Interface mutations in a nanobody designed against a bacterial molybdopterin synthase catalytic subunit

The target was the catalytic subunit of a bacterial molybdopterin synthase.

Target sequence: MFKITTEPIDVQAVNDVVKRPSDGAVVTFDGIVRDNFDGRAVHSLEYEAYAEMAEKKMAEIGAEVRNKFAVGEIAMVHRLGALGIGESSIVIAVAAPHRHAAFEACAYAMDRVKEEVPIWKKEFFDDGDAHWVNQN

Starting nanobody, numbered sequentially along the chain: QVKLEESGGGLVQAGGSLRLSCAASGRTSSILAVGWFRQTPGKERELVAAIIISDGETHYADSVKGRFTISRDNAKSTVYLQMNSLKPEDTAVYYCAAKLRGTFDSYWGPGTQVTVSS

All structures and effects described here were predicted computationally, not measured.

In the first round, the complex carrying the CDR3 mutation A97R appeared far less stable than the starting design. Binder Ala97 had rested against target Trp120, with a backbone hydrogen bond to it. Arginine reached target Glu48 and Trp132 but lost that bond, and the pose shifted, suggesting too little room for a long side chain.

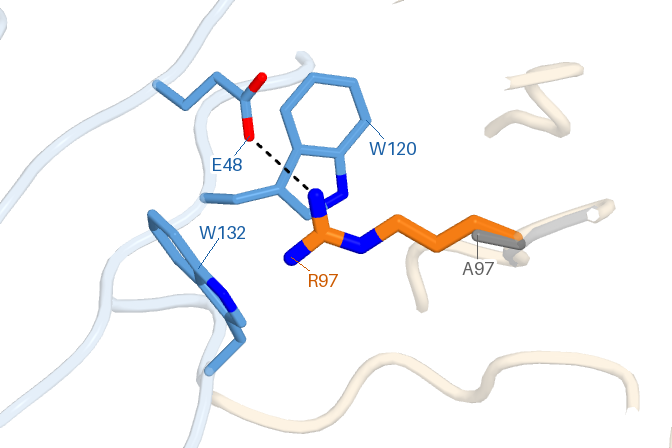
A97R near target Glu48, Trp120 and Trp132, with the old binder overlaid on the new pose, the old side chain gray, the new one orange and target residues blue. Here and below, any dashes link polar atoms that lie close in one sampled model; some don't hold up in repeat predictions, and the text doesn't count them.

Taken on its own, A50D in CDR2 appeared to disfavor binding strongly. Binder Ala50 had touched target Tyr50, Met53 and Trp120, whereas aspartate kept only Tyr50. Placing a charge against this largely nonpolar patch was probably costly.

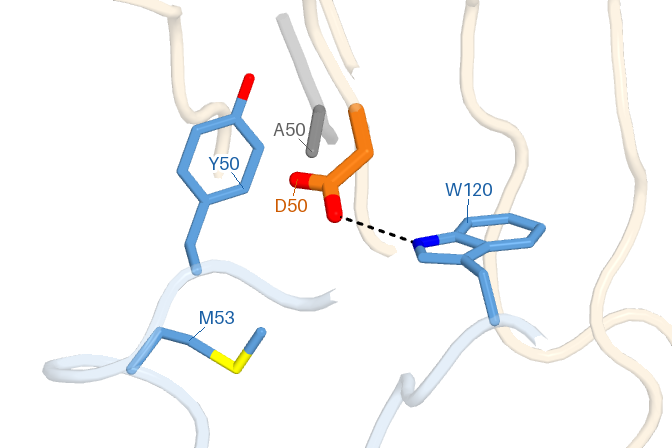
A50D with target Tyr50, Met53 and Trp120.

The predicted effect of K99R in CDR3 was to weaken binding. Binder Lys99 had lain against target Trp120 and hydrogen-bonded to the backbone of Lys114. Arginine kept both interactions and added bonds to the target backbone at Val113, Val117 and Ile119, so the contacts did not explain the decline.

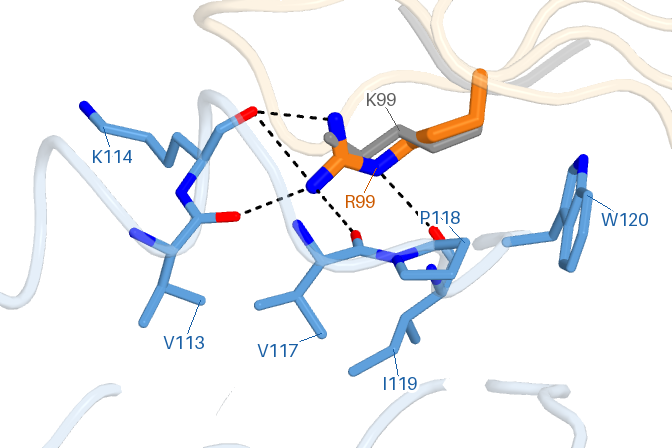
K99R with target Val113, Lys114, Val117, Pro118, Ile119 and Trp120.

Adding D105N to CDR3 was expected to make little difference to binding. The neutral amide stayed against target Phe37, giving up both a salt bridge to target Lys121 and an unfavorable approach to Glu123. These changes may have cancelled, and the starting design remained the current lead.

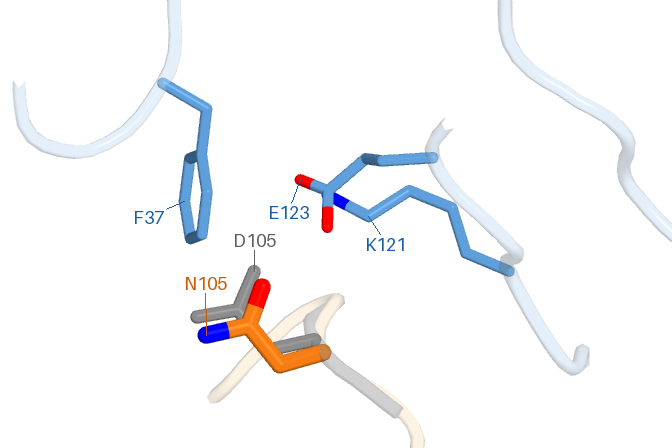
D105N with target Phe37, Lys121 and Glu123.

With L32H in CDR1, the modelled complex appeared less stable than the current lead. Binder Leu32 had covered target Glu116, Val117 and Pro118. Histidine touched only Glu116, and its hydrogen bond to that residue's backbone apparently did not repay the lost nonpolar contact.

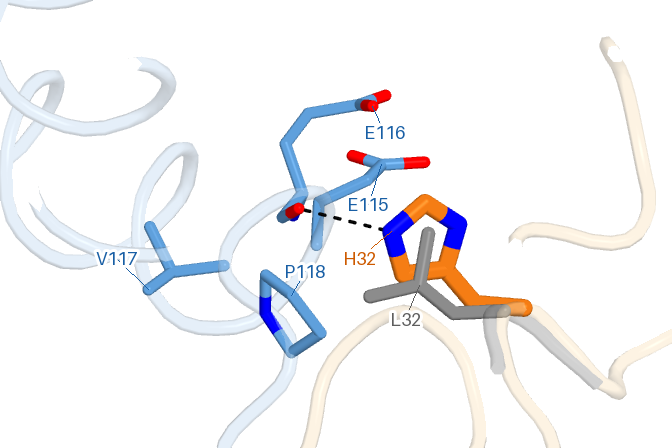
L32H with target Glu115, Glu116, Val117 and Pro118.

By itself, F104M in CDR3 was predicted to favor binding, and this variant became the current lead. Binder Phe104 had met target Met110, Val113 and Lys114, and methionine retained Met110 and Lys114. No added contact accounted for the gain, although a flexible chain may have fitted this helical surface more easily than a rigid ring.

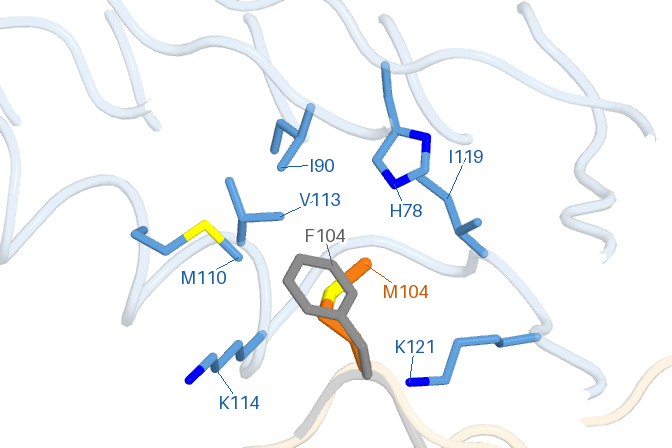
F104M with target His78, Ile90, Met110, Val113, Lys114, Ile119 and Lys121.

The computed effect of G35N in CDR1 was weaker binding. Binder Gly35 had only grazed target Trp120, while asparagine contacted it and hydrogen-bonded to target Tyr50. However, binder Leu47 lost its contacts with target Ala49 and Trp120 and its backbone bond to Tyr50, suggesting that the added side chain disturbed its surroundings.

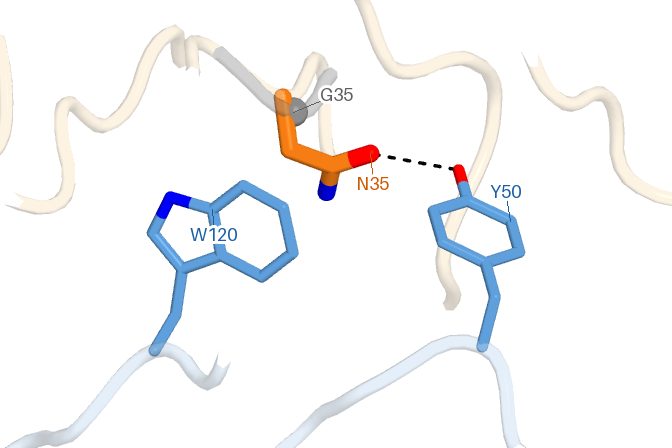
G35N with target Tyr50 and Trp120.

Introducing G35D/A97F was expected to make binding much weaker. The pose could not be modelled reliably, so no new contacts could be assigned. Both mutations enlarged small binder residues beside target Trp120, making crowding plausible, but their effects could not be separated.

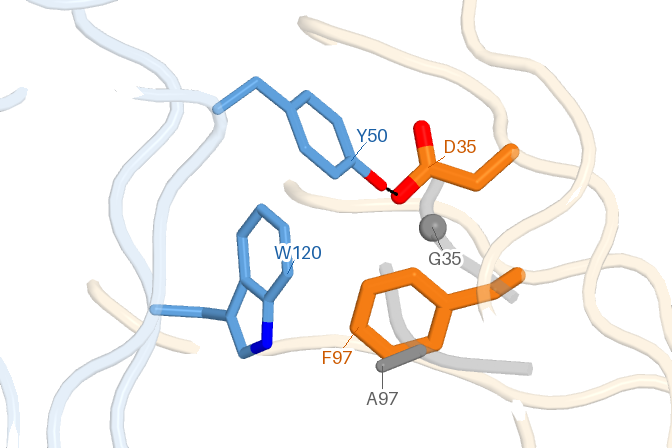
G35D/A97F with target Tyr50 and Trp120.

Carrying M104G, the predicted complex appeared less stable than the current lead. Glycine lost methionine's contact with target Met110 and only brushed Lys114 and Lys121, while binder Lys99 changed its hydrogen-bond partners. The position seemed to need a side chain to cover the target helix.

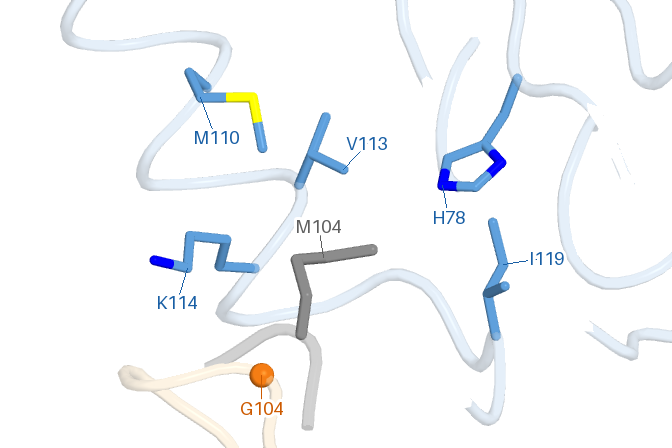
M104G with target His78, Met110, Val113, Lys114 and Ile119.

Taken together, M104I/Y107I in CDR3 appeared to disfavor binding in the model. Binder Ile104 touched target Lys114 and Lys121 but no longer Met110, and binder residue 107 exchanged target Gln135 for Asn134. The shorter, branched isoleucine may have fitted position 104 poorly, though either mutation could have been responsible.

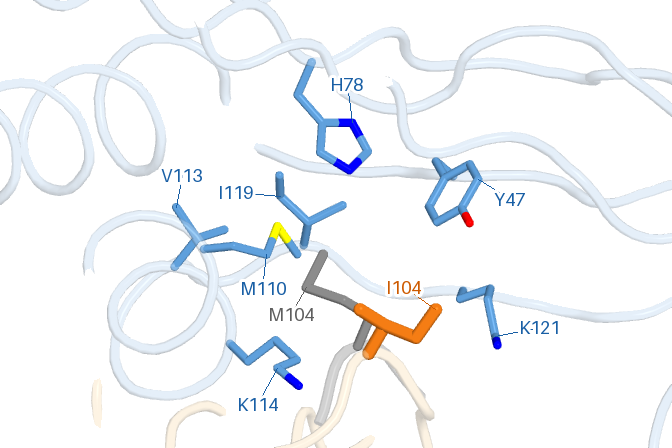
M104I with target Tyr47, His78, Met110, Val113, Lys114, Ile119 and Lys121.

The predicted effect of I52Y/L100R was to strengthen binding, and both mutations joined F104M in the current lead. In CDR2, binder Tyr52 kept isoleucine's contacts with target Met53 and Pro118, reached Lys57, and hydrogen-bonded to the side chain and backbone of Glu116. In CDR3, Arg100 made only marginal contact with target Lys114, as leucine had. Tyrosine, pairing a nonpolar ring with a hydroxyl, was the likelier contributor, but it was not tested alone.

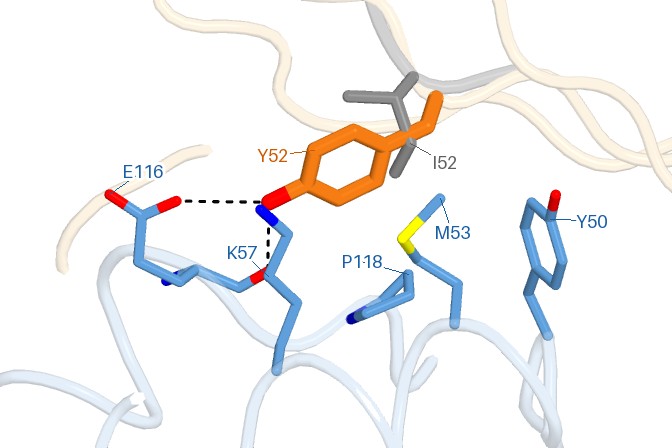
I52Y with target Tyr50, Met53, Lys57, Glu116 and Pro118.

Adding A33V/A97I was expected to weaken binding greatly. Binder residue 33, in CDR1, moved from target Trp120 to Pro118, and Ile97 touched Trp120 without alanine's backbone hydrogen bond. The binder's framework Phe37 also lost target Glu48 and Trp120. Crowding around the tryptophan was again plausible, though it could not be assigned to either mutation.

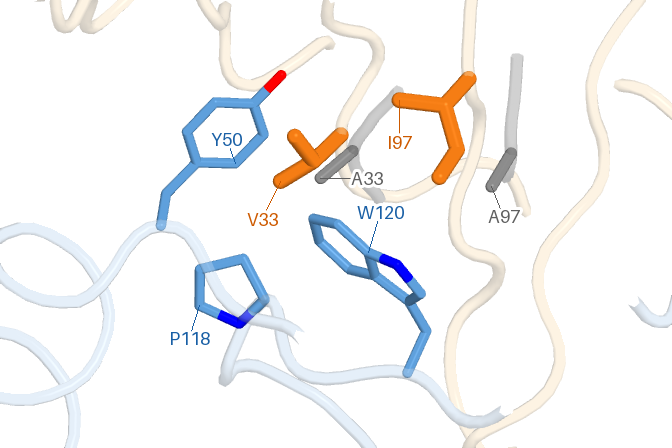
A33V/A97I with target Tyr50, Pro118 and Trp120.

With H59Y in CDR2, the modelled complex appeared far less stable than the current lead. Tyrosine kept histidine's contact with target Tyr50 and added Met53, but binder Tyr52 lost its hold on target Glu116, hydrogen bonds included. The larger ring may have gained local contact at the expense of that anchor.

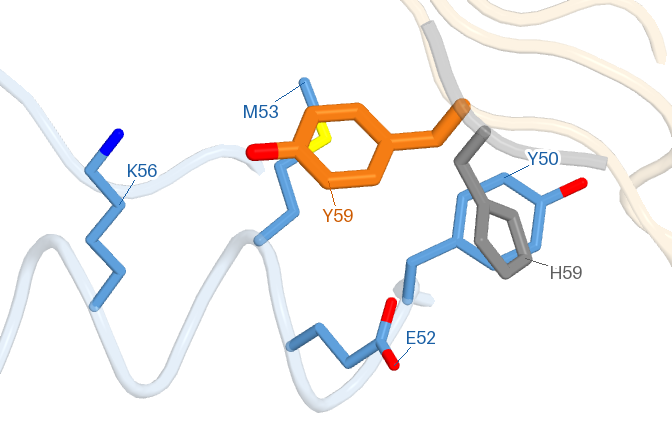
H59Y with target Tyr50, Glu52, Met53 and Lys56.

In combination, L32A/G102P was predicted to disfavor binding strongly, and the resulting pose was too uncertain to interpret. Binder Leu32 had contacted target Glu116 and Val117, and Gly102 in CDR3 had formed a main-chain hydrogen bond with target Lys114. Alanine offers less surface, while proline restricts the backbone and lacks an amide hydrogen, so either could have contributed.

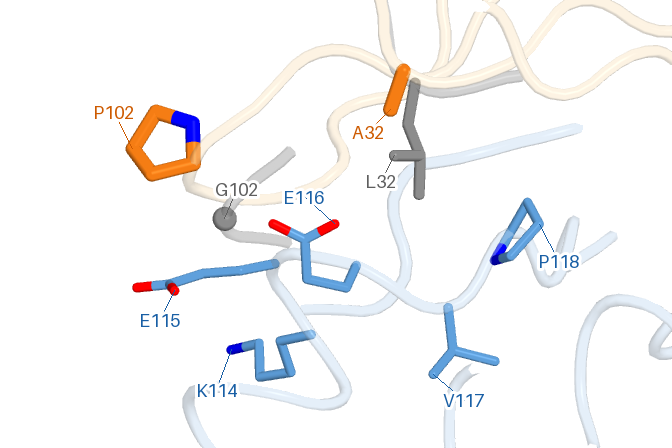
L32A/G102P with target Lys114, Glu115, Glu116, Val117 and Pro118.

The computed effect of T103L/Y107K in CDR3 was a large weakening of binding. Binder residue 103 remained at the fringe of target Lys114, and Lys107 touched target Asn134 where tyrosine had held no consistent contact. Binder Met104 lost target Ile119, and binder Glu44 approached the similarly charged target Glu46. These modest changes did not readily explain the size of the loss.

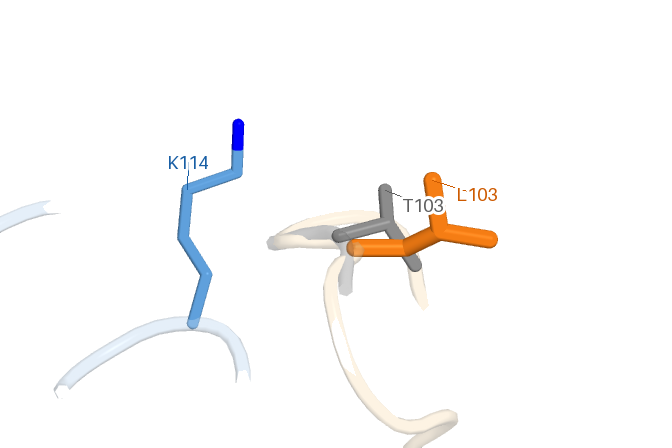
T103L with target Lys114.

Adding E57P to CDR2 was expected to leave binding about the same. Proline touched target Met53 as glutamate had, suggesting that the charge contributed little in this background. The mutation was not carried forward.

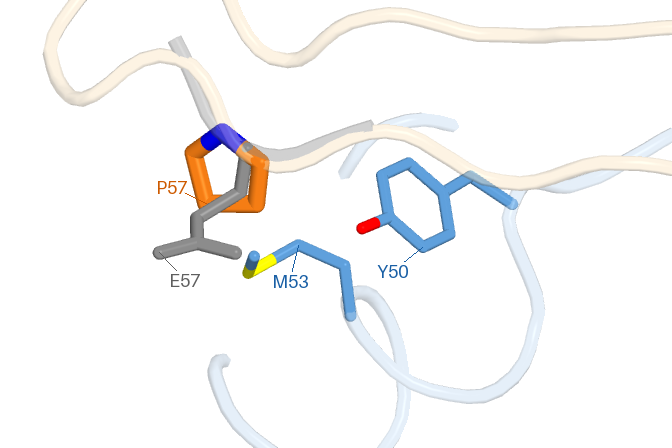
E57P with target Tyr50 and Met53.

The best design overall carried I52Y/L100R/F104M. It had a confidently modelled interface and was predicted to bind better than the starting nanobody.

Final sequence: QVKLEESGGGLVQAGGSLRLSCAASGRTSSILAVGWFRQTPGKERELVAAIYISDGETHYADSVKGRFTISRDNAKSTVYLQMNSLKPEDTAVYYCAAKRRGTMDSYWGPGTQVTVSS

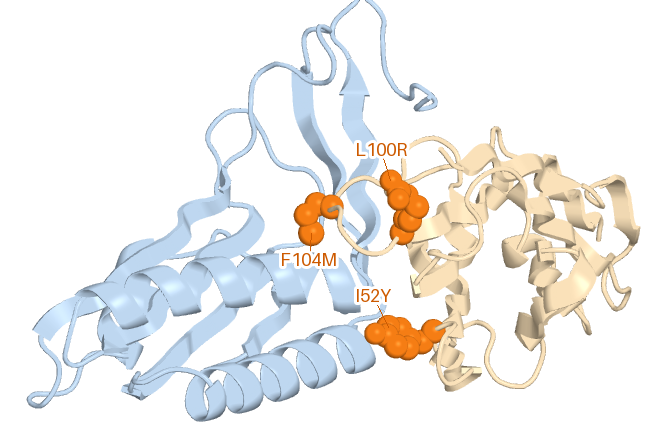
The whole final complex, with the target pale blue, the binder pale orange and side chains that differ from the start shown as orange spheres.

The predictions favored a binder that surrounded target Trp120 and neighboring Tyr50 with small residues: Ala33, Gly35, Ala50 and Ala97. Binder Phe37 and Lys99 also lay against the tryptophan, with lysine preferred to arginine at 99. Hydrogen bonds from binder Lys99, Arg101, Gly102, Ser106 and Trp108 held the target backbone at Lys114, Glu115 and Lys121.

Around this core, the models favored nonpolar leucine at binder position 32 against target Val117, and flexible methionine at 104 against target Met110 and Lys114. Tyrosine at 52, introduced together with Arg100, spanned target Met53 and Pro118 and bonded to Glu116, while histidine was preferred to tyrosine at 59. Binder positions 57 and 105 tolerated the loss of their negative charges. The predictions argued against bulk or charge at the small positions near target Trp120, against removing the side chain at 104, and against new contacts that came at the cost of established hydrogen bonds.